An arginine stood on a β-strand of the target, a putative nucleoid DNA-binding protein from Enterobacterales. The starting design, an 89-residue minibinder, paired its fourth strand with that strand and rested its first helix against a nearby target helix. All structures and binding changes described here were computed, and none was measured.

Target sequence: MTSNPTLALNGEAILLKNMRVTVSQQFQDKDQSGQTSATTKSEQGIKGKELRVSGEIPYKNPEILRRIFELASATDTSGQRQKYRVAHEAARAVNFREAIFTGTLDAPPQDGRMSWLVTFTLTEHIST

Starting binder: MSEEKKKLEEEFSNGSLVSLEQEDDPDDPDKVKLTITLEKGNNEAELKLTMPKDKAMIVSIIAKLLSALGISKEEVEEFIKEYLKAVNQ

The predicted pose of the binder on its target:
């Protein structure tokens, strides 16, 4: 029953039906600011990796939607956005390890499907 | 007119369907756009990269991805052979 690719954040499985996860990265050989440096990876890494998720939550399971909103709005003890360890096969392939929620968490109802269509984005967080 | 896309598809013994497409980046001749799509059951995953033309790096990404999907070492090696054959033509 768990043979499908799944997403977990800090070890907590994200329970979406028909889940689609897109991991994307644009690799740059040189710094966008005009500097050339093989060691300036923090600026390149932050801009280059993103994880986008979509999936469905049945209306009968509103607790799943509530949990995703809680995860997306969480802060750490310093008041900064909660950092999540990402577990997903595509993220592992490119060493996408830690991320924060960015952009918008949307969950519009789907006419005729008795579910919310949830979409959200995580952006790689690289410690400096 | 045709962009020279390289395509490879495989259904592995564990039920994973993997599709790979590679094409030159129209904006940068030293880069490729690589898209790898994974399907198993009702879930789908996609890896989209714009990256240097570096076969060793691409092979490493393919191997990591397929291994993470639980695909056997033999099947991974066969897929990589087919990838290298396709891009060396």
């Amino acid at each position: 029953m768990t043979s499908n690719p799944t997403l977990a954040l800090n070890g907590e499985a994200i329970l979406l039906k028909n889940m689609r996860v897109t991991v994307s990265q644009q690799f740059q050989d040189k710094d966008q600011s005009g500097q050339t440096s093989a060691t300036t990876k923090s600026e390149q890494g932050i801009k280059g990796k993103e994880l986008r998720v979509s999936g469905e939550i049945p209306y009968k399971n509103p607790e799943i939607l509530r949990r995703i909103f809680e995860l997306a709005s969480a802060t750490d003890t310093s008041g900064q956005r909660q950092k999540y360890r990402v577990a997903h096969e595509a993220a592992r392939a490119v060493n996408f390890r830690e991320a924060i929620f960015t952009g918008t968490l949307d969950a519009p109802p789907q006419d005729g499907r008795m579910s919310w269509l949830v979409t959200f984005t995580l952006t790689e967080h690289i410690s400096t | 007119m045709s962009e020279e896309k390289k395509k490879l598809e495989e259904e592995f013994s564990n039920g994973s369907l993997v599709s790979l497409e590679q094409e030159d980046d129209p904006d940068d001749p030293d880069k490729v756009k690589l898209t790898i799509t994974l399907e198993k059951g009702n879930n789908e995953a996609e890896l989209k990269l714009t990256m240097p033309k570096d076969k060793a790096m691409i092979v490493s990404i393919i191997a990591k991805l397929l291994s993470a999907l639980g695909i056997s070492k033999e099947e991974v090696e066969e897929f990589i052979k087919e990838y290298l054959k396709a891009v060396n033509q």

Each candidate was made by mutating the incumbent, the best binder so far, and was compared with it.

The first candidate carried T50I. Binder T50, in the pairing strand, made backbone hydrogen bonds to target Q25 and F27 and lay against Q26. Predicted binding was stronger, and this became the incumbent. I50 only grazed target Q25 and F27, and binder K31 lost its bond to the F27 backbone, so the contacts did not explain the gain.

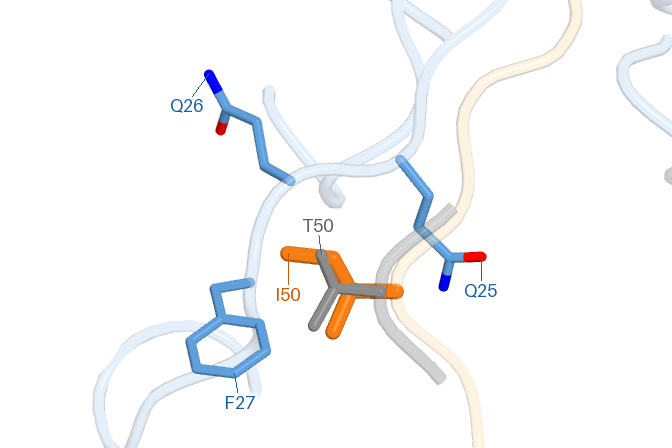
T50I beside target Q25, Q26 and F27, with the old side chain gray, the new one orange and target residues blue. Only one of the repeated predictions is pictured each time, with dashes for its possible hydrogen bonds; a bond that most other predictions lack is treated as absent in the text.

E44R replaced a glutamate that formed a salt bridge with target R20 and backbone bonds with M19 and V21. It was expected to reduce affinity greatly. The binder shifted, leaving R44 without a lasting contact. Facing one arginine with another may have contributed, although the movement obscured the cause.

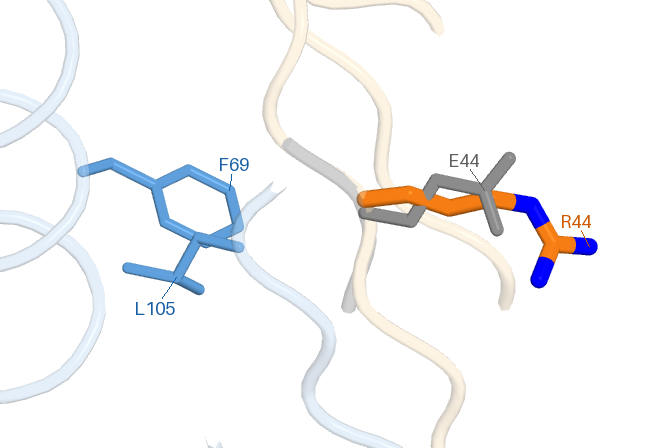
E44R with target F69 and L105, the old binder overlaid on the new pose.

N42L, E46Q and K48R came together. Binder N42 touched target N18, while E46 and K48 paired with the target backbone from V21 to Q25 and flanked T22; E46 also made a salt bridge to R20. The candidate came out far behind in the prediction. No reliable placement emerged, and no single mutation could be blamed.

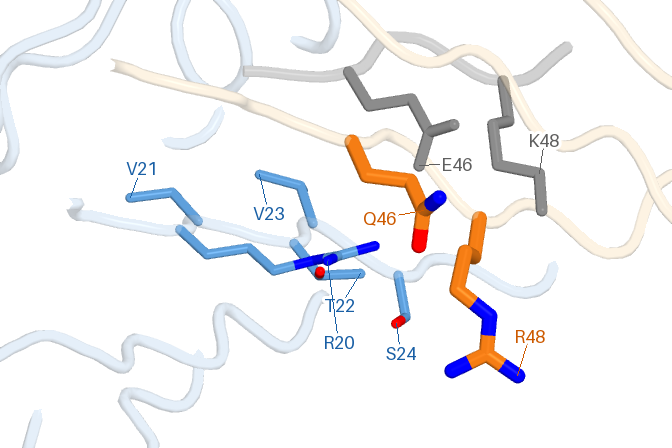
E46Q and K48R with target R20 through S24.

K64A shortened a lysine in the binder's first helix that lay against target A93. This was predicted to destabilize the complex severely, and the binder's position became uncertain. The lysine's long hydrocarbon stem may have provided cover for A93 that alanine could not.

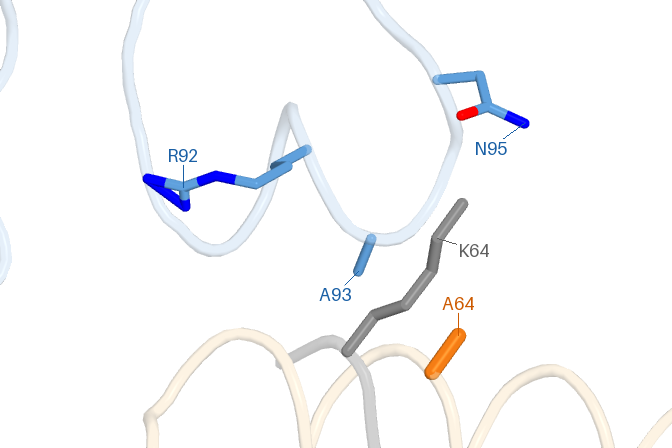
K64A near target R92, A93 and N95.

E44W, A45V and L47K altered the pairing strand. Binder E44 engaged target R20, A45 brushed P5, V21 and H88, and L47 rested on V23 and V94. Predicted binding was much weaker. With no dependable pose the cause remained open, though a lysine between two target valines was chemically suspect.

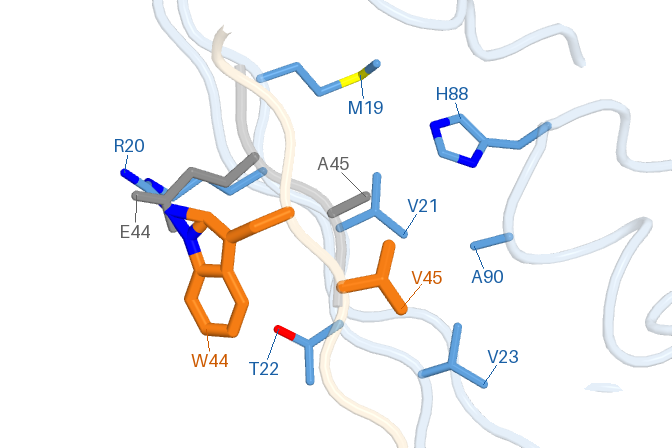
E44W and A45V with target M19 through V23, H88 and A90.

The next candidate combined K40L, E44Y and I50L. Binder K40 bonded to the target S3 backbone and touched N4, E44 bridged to R20, and I50 skimmed Q25 and F27. It was far inferior by the score. Y44 kept the backbone pairing and L50 met target F27, but L40 merely brushed P5. Losing the polar links of both K40 and E44 may have outweighed the new packing.

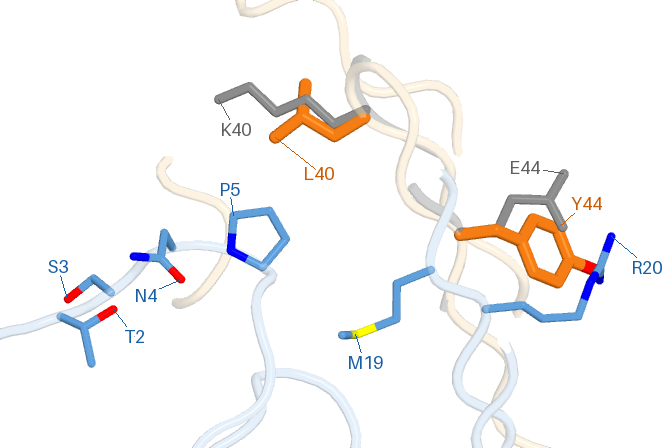
E44Y and K40L with target T2 through P5, M19 and R20.

L38R, E44R and L49V changed a leucine with no regular target contact, the glutamate facing target R20, and a leucine lying on target Q25 and V94. Predicted binding was about the same, and the incumbent stayed. R38 found no partner, V49 met target F27, and R44 kept its backbone bonds despite the nearby positive charge of R20. Arginine at 44 was therefore tolerable in some settings, and repulsion could not fully explain its earlier result.

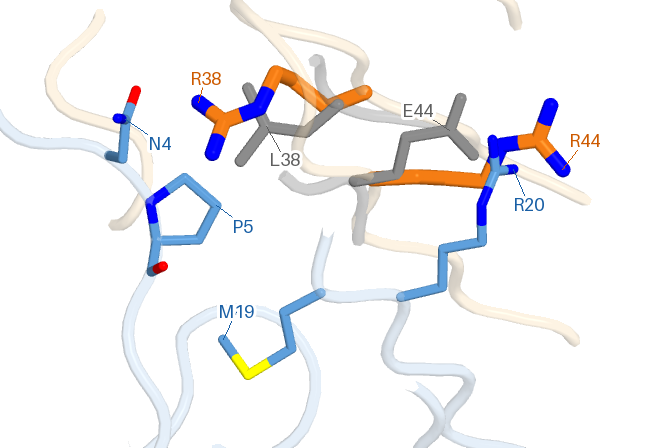
E44R and L38R with target N4, P5, M19 and R20.

E44D, L47F and K64S affected the binder residues that met target R20, the V23 and V94 pair, and A93, respectively. The combination was expected to reduce affinity sharply. The binder moved, and although F47 spread onto target A90 and A93, D44 scarcely reached the target strand and S64 had no stable contact. Broader packing apparently could not compensate for those losses.

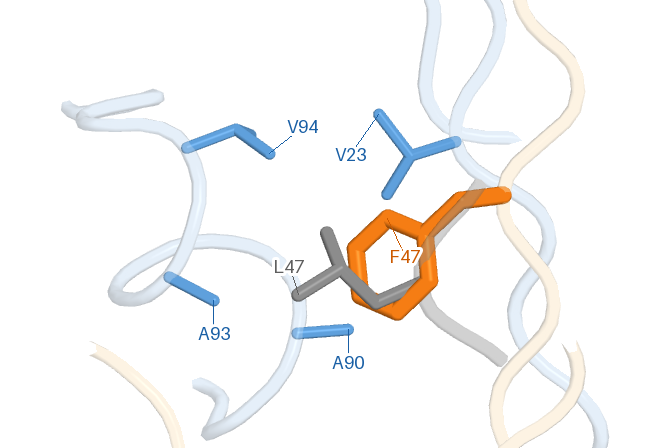
L47F among target V23, A90, A93 and V94.

L38K put a charge in the binder's third strand, where leucine had no persistent target contact. It fell far behind in the prediction. K38 gained a salt bridge to target E89, but binder K40, N43 and L47 lost contacts with target S3, P5 and V94, respectively. The new ion pair may have come at the expense of the surrounding fit.

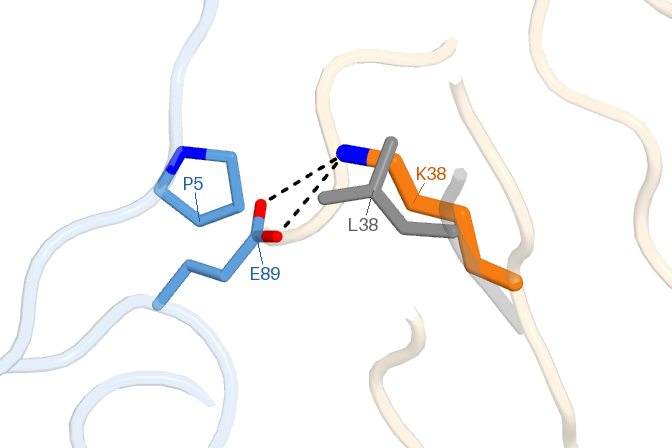
L38K with target P5 and E89.

D25I replaced a binder loop aspartate that made no sustained contact with the target. Predicted binding was far weaker. I25 made none either, so the contacts offered no explanation.

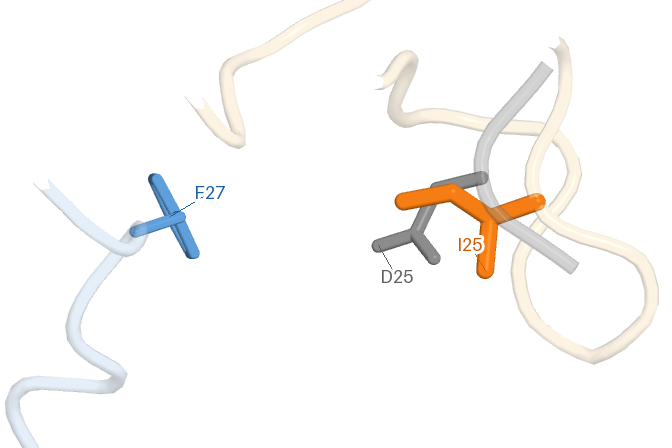
D25I with target F27.

N42R, E46K and L69I were tested together. Binder N42 touched target N18, E46 bonded to R20 and T22, and L69 met E89 and the S3 backbone. The candidate was inferior by the score. R42 only skimmed the target, I69 retained E89 alone, and K46 kept the strand pairing without the salt bridge or the T22 hydrogen bond. Charge reversal beside R20 was a plausible contributor.

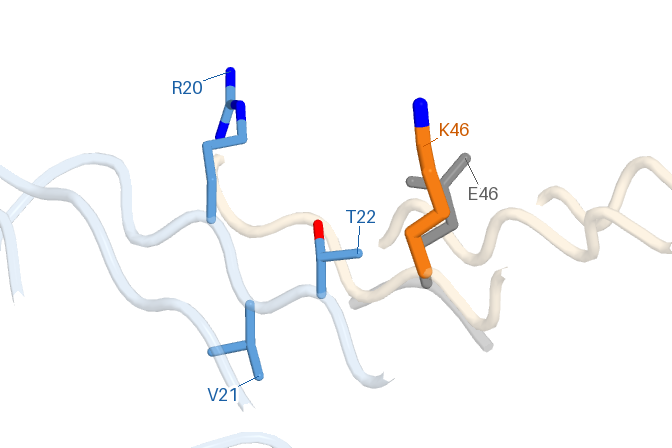
E46K with target R20, V21 and T22.

S2N, E44I and E46I changed a serine without target contacts and both glutamates that bridged to target R20. They were predicted to destabilize the complex. N2 remained unengaged, and both isoleucines preserved the backbone bonds, but R20 lost its acidic partners, which probably mattered.

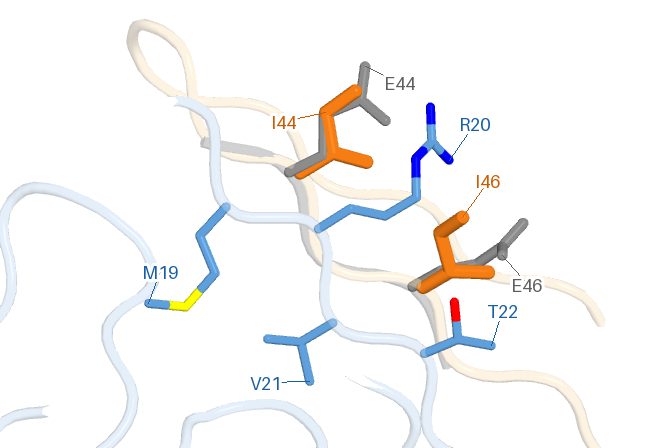
E46I and E44I with target M19 through T22.

E46L, K48A and L49P fell in the middle of the pairing strand, which bonded to the target backbone from V21 to Q25 and contacted R20, T22, S24 and V94. The prediction put this candidate far behind, without a trustworthy pose. Proline lacks a backbone NH and fits poorly in strands, but its effect was not isolated.

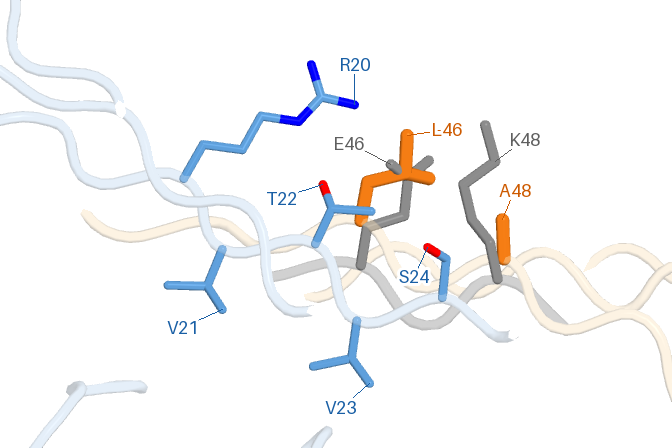
E46L and K48A with target R20 through S24, the variant overlaid on the earlier design's pose.

A45D enlarged an alanine that lightly touched target P5, V21 and H88. It was expected to reduce affinity substantially. D45 hydrogen-bonded to target H88 and the V21 backbone, but binder E44 lost its own pairing with V21, and contacts with target S3 and P5 disappeared. A carboxylate in this partly nonpolar space seemed to disturb its neighbours.

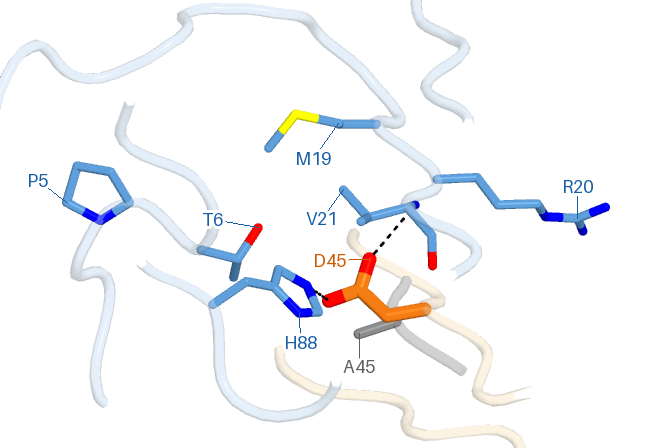
A45D with target P5, T6, M19 through V21 and H88.

L49I exchanged the leucine against target Q25 and V94 for its isomer. Predicted binding was much weaker. I49 hardly reached either partner, and binder L65 lost target E89. The particular shape seemed to matter, though a general penalty on β-branching was doubtful, since valine had been tolerated in combination.

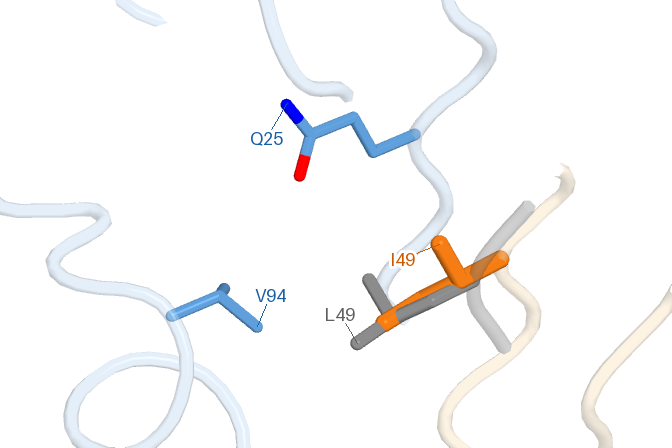
L49I with target Q25 and V94.

S2N, A45S and V59T altered two positions without steady target contacts and the alanine near target P5, V21 and H88. Expected affinity was essentially unchanged, and the incumbent was retained. N2 and T59 stayed uninvolved. S45 bonded to target H88, perhaps offsetting lost contacts with S3 and P5.

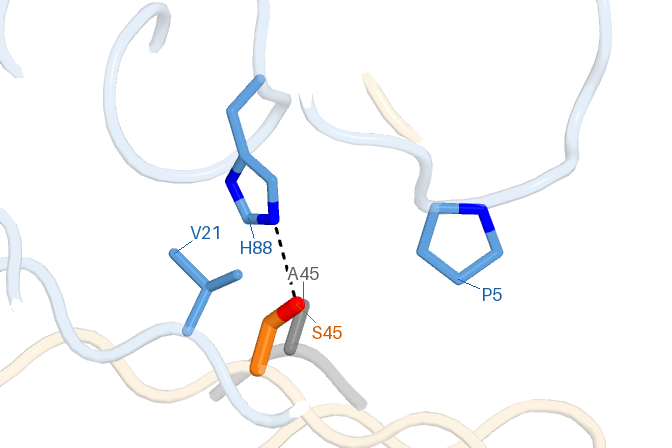
A45S with target P5, V21 and H88.

N42G, E44I and S67D replaced the loop asparagine against target N18, a glutamate bridging to target R20, and a helix serine with no regular contact. The set was expected to enhance affinity and became the incumbent. G42 only brushed the target and D67 made no steady contact, while I44 kept the backbone pairing and lay against R20. Binder N43 and A45 gained packing on target P5, and K31 recovered its bond to F27. Unlike the earlier E44I candidate, this one retained E46, suggesting that one acidic partner for R20 sufficed. No mutation could be credited individually.

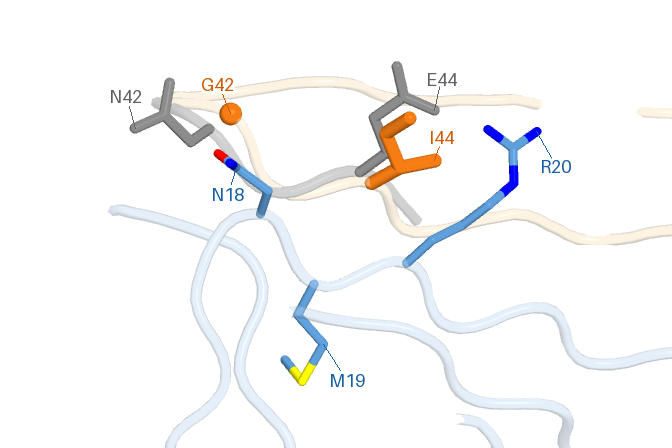
E44I and N42G with target N18, M19 and R20.

A45F put an aromatic ring in place of the alanine now resting on target P5. It came out behind in the prediction. F45 reached target V21, V23, H88, A90 and A91, but binder N43 lost P5 and L47 lost A90. The ring probably crowded out existing contacts.

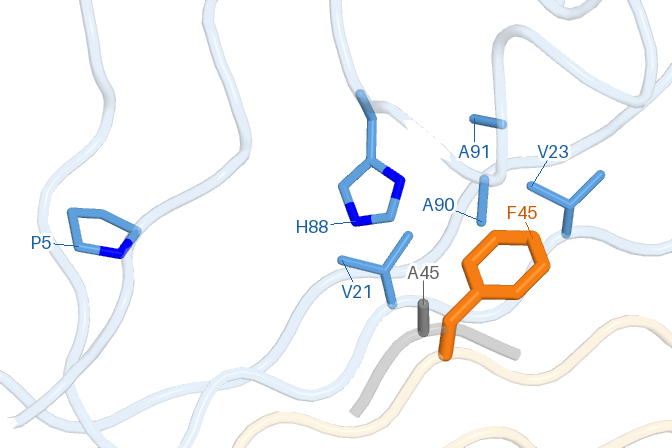
A45F among target P5, V21, V23, H88, A90 and A91.

L47K, this time alone, replaced the leucine seated on target V23, A90 and V94. It was predicted to destabilize the complex greatly, and no credible pose remained. Burying a charge on this nonpolar patch was the likely cost.

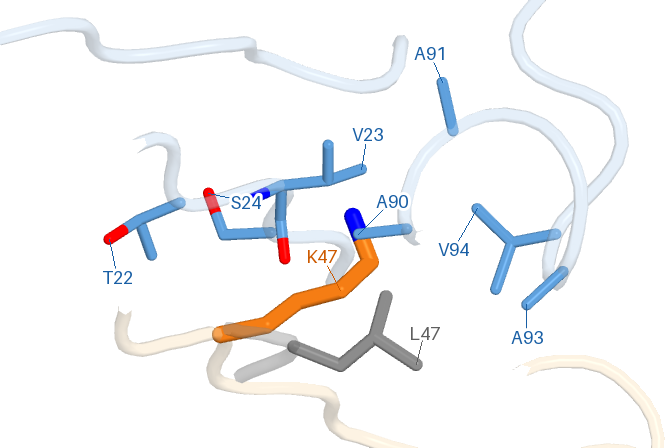
L47K with target T22 through S24, A90, A91, A93 and V94, the variant overlaid on the earlier design's pose.

The best design overall carried N42G, E44I, T50I and S67D. Its predicted binding was far stronger than that of the start, and its interface was modelled with confidence.

Final binder: MSEEKKKLEEEFSNGSLVSLEQEDDPDDPDKVKLTITLEKGGNIAELKLIMPKDKAMIVSIIAKLLDALGISKEEVEEFIKEYLKAVNQ

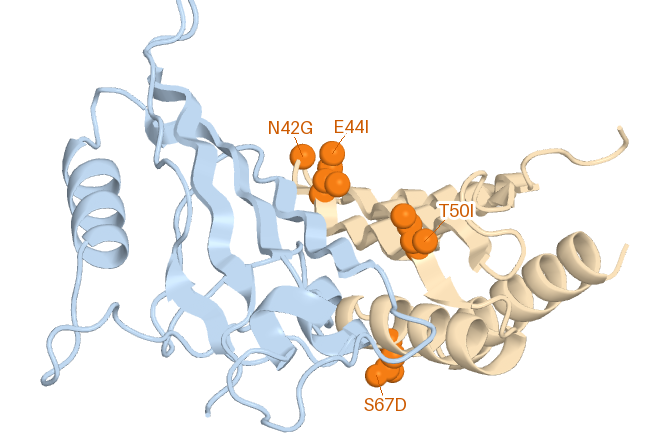
The whole final complex, with the target pale blue, the binder pale orange and side chains that differ from the start as orange spheres.

The predictions favored a binder whose positions 44, 46, 48 and 50 paired, backbone to backbone, with the target from M19 to F27. Along that strand they favored isoleucine at 50 and glutamate at 46 for target R20 and T22, although 46 was never varied alone. With E46 present, position 44 could be isoleucine. Toward the target helix, they favored a small, uncharged residue at 45, leucine at 47 for target V23, A90 and V94, and leucine over isoleucine at 49. In the binder helix, the long K64 side chain was preferred over target A93, while L65, A68 and L69 lay against target E89.

The predictions disfavored a positive charge at 47, an acid or a large ring at 45, a short side chain at 64, and new polar bonds that displaced existing contacts. They also favored keeping binder D25 and L38, even though neither steadily touched the target.